Scientist: This site on a nucleotide-binding protein from Sphingomonas mixes hydrophobic side chains with acidic ones and exposed backbone. How does a nanobody cover the greasy parts while satisfying the polar ones? Here are the sequences, each numbered sequentially, without an antibody numbering scheme.

Target: MPTFVVDANVMVSAMLGRSLPLLLDIALESVLLTPMPMIFEAKHAIAQRRGADAAARVDGLLELIAPVQPFAFVHCEAEARARLEAGGQSDWPVLATALAFDAEIWSRDVDFFGIGVAVWTTRNISRAIPVRTNRNHGATDG

Starting binder: QVQLVESGGGLVQVGGSLRLSCVVSGSVSDMRVMGWYRQAPGKRREMVADINKEGDTVYAGSVKGRFTISRDNAKKTSYLQMNNVKPEDTGVYYCRLRADESYWGQGTQVTVSS

Computed backbone of the complex, before any changes:
Amino acid sequence: MPTFVVDANVMVSAMLGRSLPLLLDIALESVLLTPMPMIFEAKHAIAQRRGADAAARVDGLLELIAPVQPFAFVHCEAEARARLEAGGQSDWPVLATALAFDAEIWSRDVDFFGIGVAVWTTRNISRAIPVRTNRNHGATDG
Amino acid sequence: QVQLVESGGGLVQVGGSLRLSCVVSGSVSDMRVMGWYRQAPGKRREMVADINKEGDTVYAGSVKGRFTISRDNAKKTSYLQMNNVKPEDTGVYYCRLRADESYWGQGTQVTVSS
Repeated sequence: MPTFVVDANVMVSAMLGRSLPLLLDIALESVLLTPMPMIFEAKHAIAQRRGADAAARVDGLLELIAPVQPFAFVHCEAEARARLEAGGQSDWPVLATALAFDAEIWSRDVDFFGIGVAVWTTRNISRAIPVRTNRNHGATDG
Repeated sequence: QVQLVESGGGLVQVGGSLRLSCVVSGSVSDMRVMGWYRQAPGKRREMVADINKEGDTVYAGSVKGRFTISRDNAKKTSYLQMNNVKPEDTGVYYCRLRADESYWGQGTQVTVSS
């Protein structure tokens, strides 16, 4: 059962685009985390496009995506920033959370190259899921 | 050989409390993340809580404020304190260790009755 840190752009795409069914399917087979700053970023982006009522629907995703408080990842800030390029520094909470909880990253952004953590896009995230059974997964989890 | 042994499961009334324990035995090099997961009949296994070596925690939204994960690194043990339990907390609770590999316990049944 893999663990993914979800970037703000994945949540925005689920709420405004067509990727909500995929997010629901991935959540069934994985642990989804997101740092609290990414929730606020997603709500802000949605509010600008669709208004406050639409932004509030992000809270429904938090039944599937566990929010991570800043206290739980800020100790990884220096390591995260050291691995990120100058143009990707705003993404440090996502990488810091992944380092803190031994997780991979789910993002639509490609600026995570060479950071030493596996990164999945919405297009390929299904390949990160082990072979499924029709019901319960056994003790096997890669 | 690494083994994870859960204990403390059983029957508990709605609103009650229960404490689960998981002891890791055997040789393991780096206990990076310990966690508790649960599976209700006909549902998928879901994360309840994870805790890293530094003691940082993350919780599923459905249990936040009611459940507390902790670990004792010297005893190679994790604990799940379950307070104010609800019928939807019924299921098999699995201990998980993420180290050199991902290890699972055999599970302990928790049944919440009204």

Colleague: We can compare each candidate with the best design so far, the reference. All the structures and effects are computed, and none comes from experiment.

Scientist: The binder's V58, in CDR2, rests against the target's L33, V68 and F101. Does V58->W leave binding intact?

Colleague: No, predicted binding is severely impaired, and no reliable pose emerges. Valine probably fits this hydrophobic patch closely, leaving no room for an indole ring.

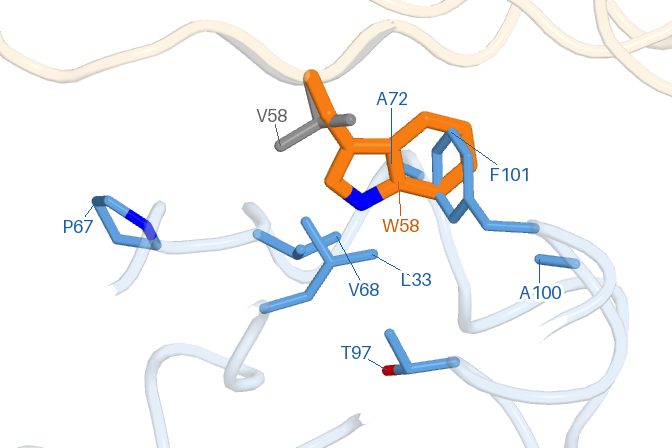
V58->W overlaid near target L33, V68 and F101, with the old side chain gray, the new one orange and target residues blue, as in the other close-ups. Dashes in these pictures mark polar contacts in a single prediction; the text goes by what most predictions agree on, which may be fewer bonds.

Scientist: In CDR3, R98 hydrogen-bonds to the backbone of target F101. Does R98->F give better affinity than the reference?

Colleague: No, much poorer predicted affinity. The binder docks differently, with F98 against target V110. Phenylalanine cannot donate a hydrogen bond, which may explain why the original pose is abandoned.

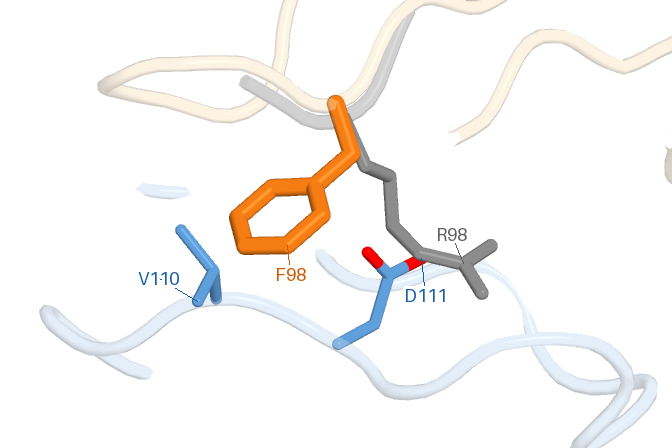
R98->F overlaid near target V110 and D111.

Scientist: The binder's S102, also in CDR3, has no persistent target contact. Does the S102->K variant lose affinity?

Colleague: Yes, the predicted loss is large, with no dependable pose. The contacts don't explain it.

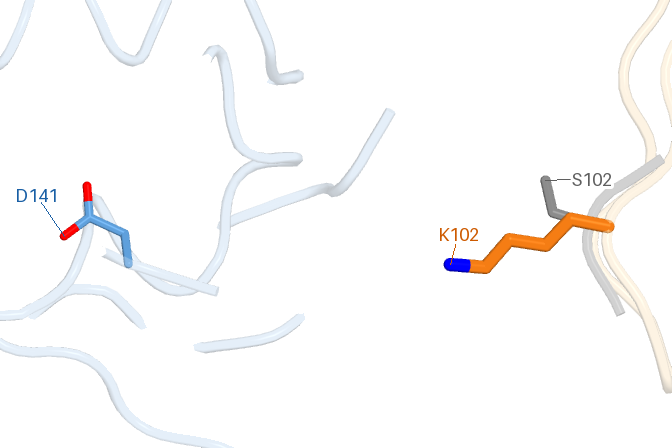
S102->K with target D141.

Scientist: I'm deciding whether to order R98->P, which replaces the arginine bonded to target F101's backbone. Better or worse?

Colleague: Far worse in the prediction, and the complex has no clear arrangement. Proline removes the hydrogen-bond donor and may also distort CDR3.

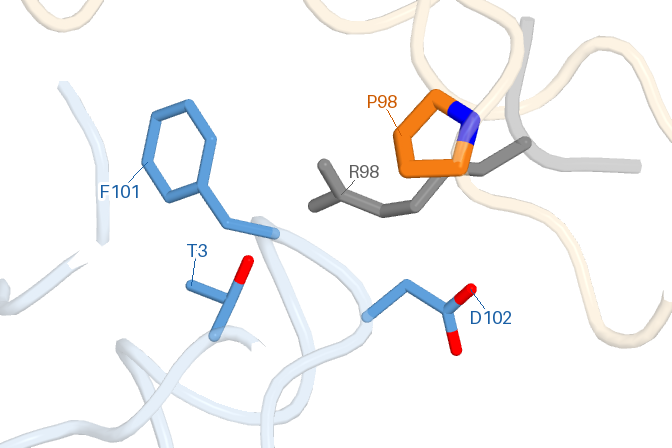
R98->P overlaid near target T3, F101 and D102.

Scientist: The binder's E101, in CDR3, makes no steady contact. Imagine changing only that, with E101->S. How would affinity compare?

Colleague: Predicted affinity is higher, so this becomes the reference. Serine makes no steady contact either, so the cause is uncertain. Shedding a negative charge may help against a site containing target E29 and D102.

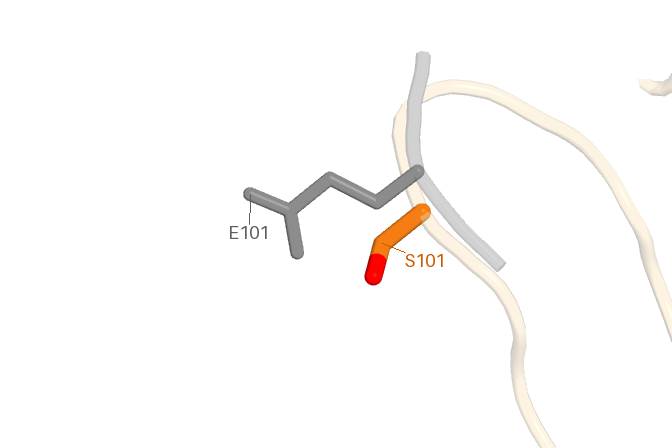
E101->S, with no target residue close enough to draw.

Scientist: In this reference, R98 hydrogen-bonds to target T3 as well as the F101 backbone. Which way does R98->V move binding?

Colleague: Steeply downward, as modelled. The binder adopts another pose, with V98 touching target V110. As with phenylalanine, hydrophobic contact seems a poor replacement for arginine's polar bonds.

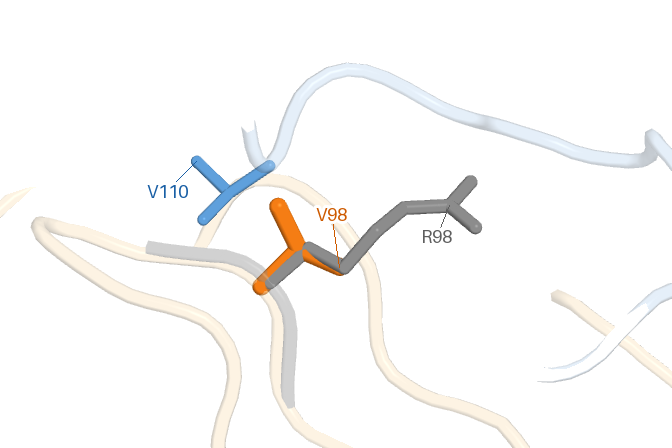
R98->V overlaid near target V110.

Scientist: Take R98->D with S101->E, replacing that same arginine and restoring glutamate at a position without steady contacts. Does binding stay intact?

Colleague: No, it is predicted to suffer greatly, and no convincing pose appears. The pair undoes the earlier substitution and puts an acid near target D102. Repulsion is plausible, though this comparison doesn't separate the two effects.

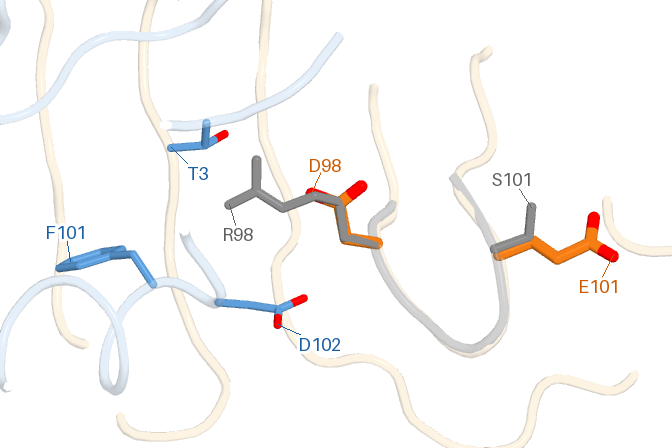
R98->D and S101->E overlaid, with target T3, F101 and D102.

Scientist: R32, in CDR1, forms a salt bridge with target D102. Does R32->D give better affinity?

Colleague: No, computed affinity is far poorer, and the pose becomes uncertain. An attractive pair is replaced by like charges, which probably repel.

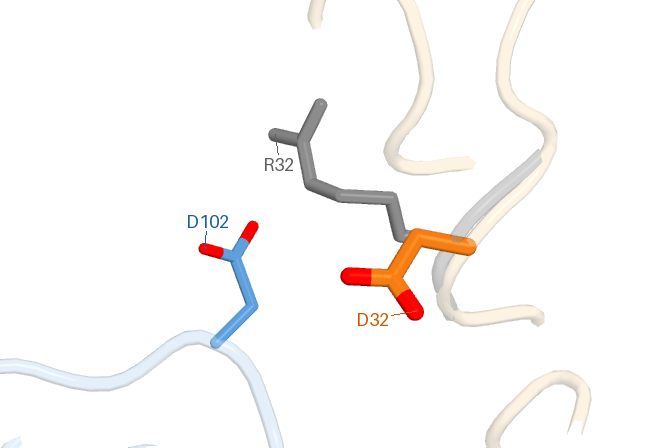
R32->D overlaid near target D102.

Scientist: Now consider R32->H with R96->L. R32 makes that salt bridge, and R96, in CDR3, hydrogen-bonds to the backbone of target M1. Is affinity lost?

Colleague: Yes, heavily, by the prediction. The binder sits differently, and neither new residue holds a contact. Histidine is shorter and mostly neutral, while leucine's side chain cannot hydrogen-bond, so either could be responsible.

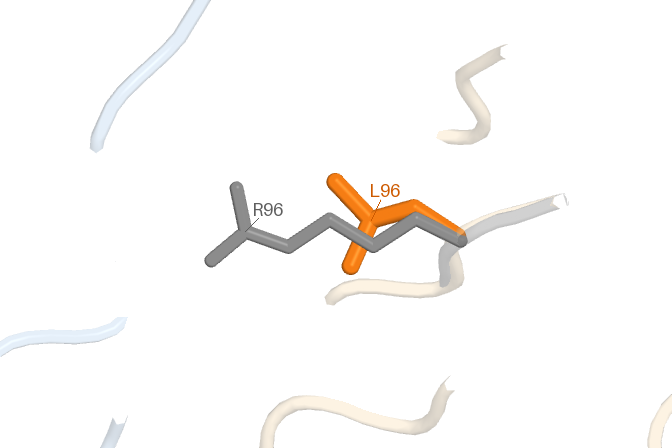
R96->L in an overlay, with no target residue close enough to draw.

Scientist: E54, in CDR2, only grazes target H75, and D100, in CDR3, has no lasting contact. If I order E54->K with D100->S, should I expect better or worse binding?

Colleague: Better; predicted binding improves, and both substitutions enter the reference. K54 lies against H75, while S100 still lacks a steady partner. The new packing or the more positive overall charge could help, but neither substitution can take the credit alone.

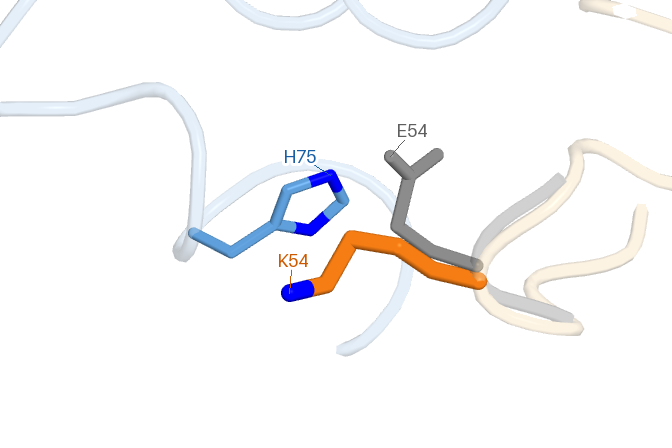
E54->K with target H75.

Scientist: Imagine a candidate differing only by V58->M, where valine meets target L33, V68 and F101. How would its affinity compare?

Colleague: Much lower, the prediction says, with no trustworthy pose. Methionine is hydrophobic and flexible, but longer. Together with tryptophan, it suggests that this spot needs a compact side chain.

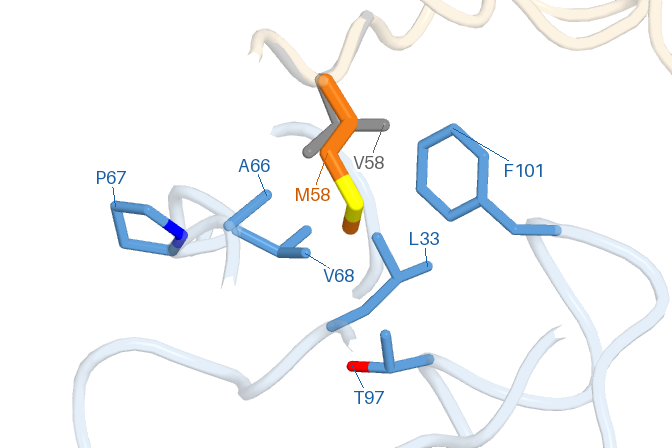
V58->M overlaid near target L33, A66, V68 and F101.

Scientist: Next door in CDR2, T57 just brushes target A72 and F101. In which direction does T57->G shift binding?

Colleague: Upward: predicted binding improves, and glycine is carried forward. It has no steady contact itself, but its neighbours rearrange. The binder's N52 trades its hydrogen bond to target A100's backbone for one to A72's, and packs against F101. The binder's D56 loses its hydrogen bond to H75 and gains contact with F71. Glycine's backbone freedom may let the loop settle more snugly.

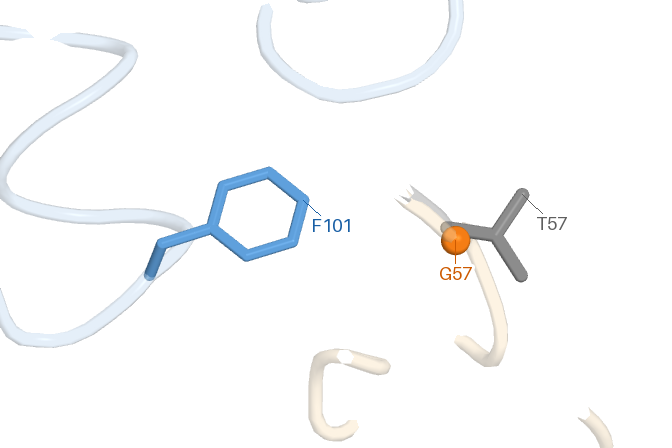
T57->G with target F101.

Scientist: R96 and R98 hydrogen-bond to the backbones of target M1 and F101, respectively. Does R96->S with R98->D leave binding intact?

Colleague: No, modelled binding is badly impaired, and no pose is well supported. Both long, positive donors are gone, and an acid arrives near target D102. Their separate contributions are unknown.

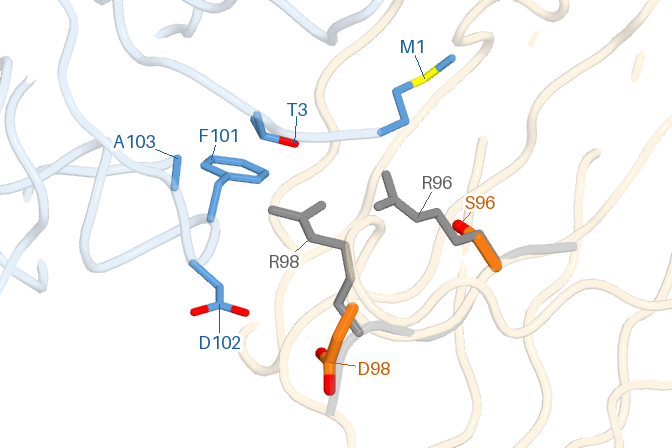
R96->S and R98->D overlaid near target M1, T3, F101 and D102.

Scientist: The binder's K54 leans on target H75. Does K54->R give better affinity than the reference?

Colleague: No, predicted affinity is about equal, so lysine stays. Arginine keeps the packing and adds hydrogen bonds to H75 and the F71 backbone. Meanwhile, the binder's N52 switches from target A72 back to A100, and D56 loses contact with F71. The gains and losses may cancel.

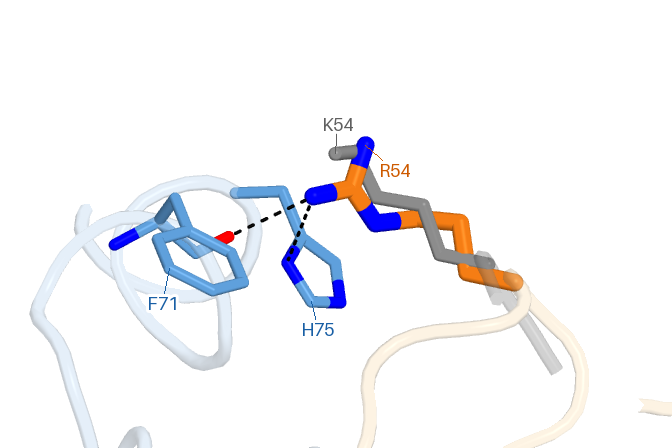
K54->R with target F71 and H75.

Scientist: In the reference, N52 bonds to target A72's backbone and packs against F101, whose backbone R98 holds. Does N52->Q with R98->L lose affinity?

Colleague: Yes, a large loss is predicted, without a credible pose. Glutamine keeps the amide but may overreach, and leucine lacks arginine's donors. The other results at binder position 98 make leucine a suspect, but glutamine's own effect isn't isolated.

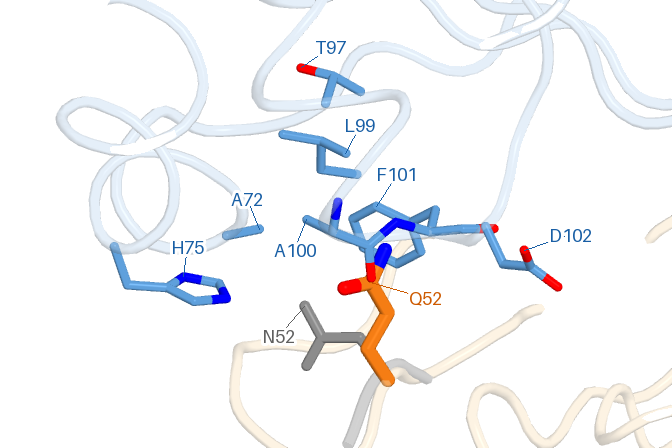
N52->Q overlaid near target A72, H75, A100 and F101.

Scientist: I'm weighing an order for G57->W with R98->S. Glycine has no stable contact, and arginine bonds to target F101's backbone. Better or worse?

Colleague: Worse; predicted binding drops sharply. W57 does pack against target F71, and S98 hydrogen-bonds to D102. However, arginine's backbone bond is gone, and the binder's N52 and D56 lose the contacts they gained with glycine, with N52 returning to target A100. Either substitution could be costly, and the new contacts apparently don't compensate.

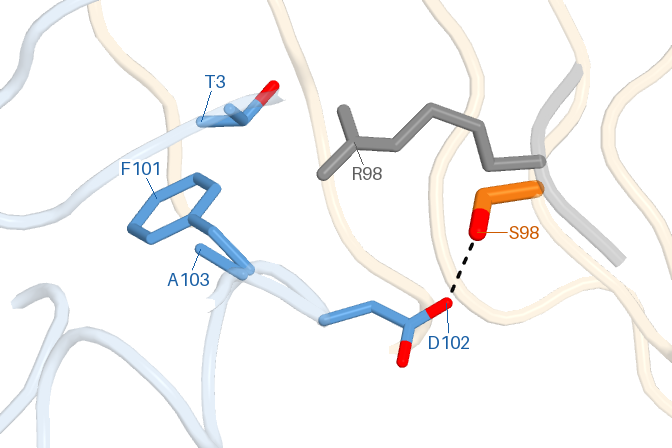
R98->S with target T3, F101 and D102.

Scientist: Imagine N52->Y alone, replacing the asparagine that bonds to target A72's backbone and touches F101. How would affinity compare?

Colleague: Predicted affinity is far lower, and no pose can be assigned with confidence. Tyrosine is probably too bulky here, and its hydroxyl would lie well beyond the position of asparagine's amide.

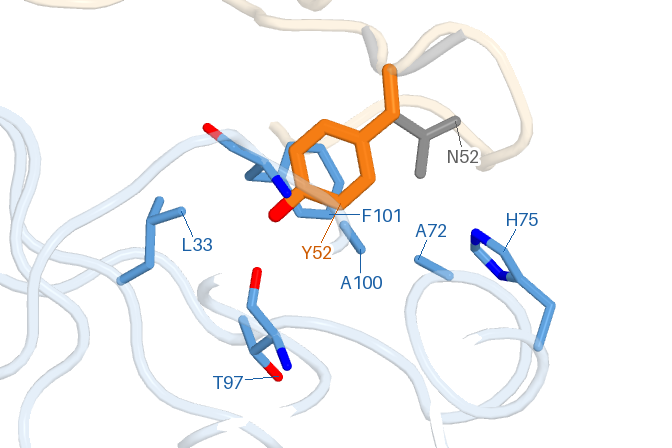
N52->Y overlaid near target A72, H75, A100 and F101.

Scientist: Which design comes out best overall?

Colleague: The one carrying E54->K, T57->G, D100->S and E101->S. Its modelled interface is confident, and it is predicted to bind far better than the starting design.

Its sequence is: QVQLVESGGGLVQVGGSLRLSCVVSGSVSDMRVMGWYRQAPGKRREMVADINKKGDGVYAGSVKGRFTISRDNAKKTSYLQMNNVKPEDTGVYYCRLRASSSYWGQGTQVTVSS

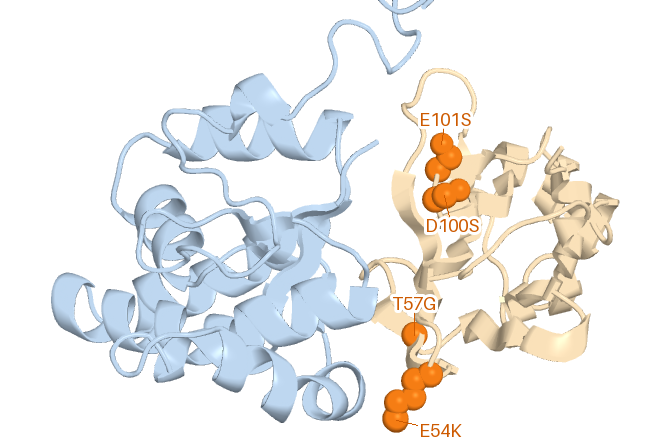
The final complex, with the target pale blue, the binder pale orange and side chains that differ from the start as orange spheres.

Scientist: So what does this target want from a binder?

Colleague: The predictions favor compact side chains in the middle of CDR2. The binder's V58 fits against target L33, A66, V68 and F101, while N52 offers a short amide to the A72 backbone. Binder V33 also covers F101, and D56 meets F71 and A72. In the framework, Y37 and M47 cover target V31, and R44 pairs with E29, although none of those last five binder positions is varied here.

They also favor long, positive side chains at the polar spots: binder R32 for target D102, and R98 and R96 for the backbones of F101 and M1. Every candidate replacing one of these fares much worse, though R96 never changes alone.

At the edges, the favored binder has glycine at 57, lysine or arginine at 54, and serines replacing the acids at 100 and 101. Positive charge isn't welcome everywhere, as lysine at binder position 102 shows. The predictions argue against that substitution, against added bulk at 52 or 58, and against giving up arginine at 32 or 98.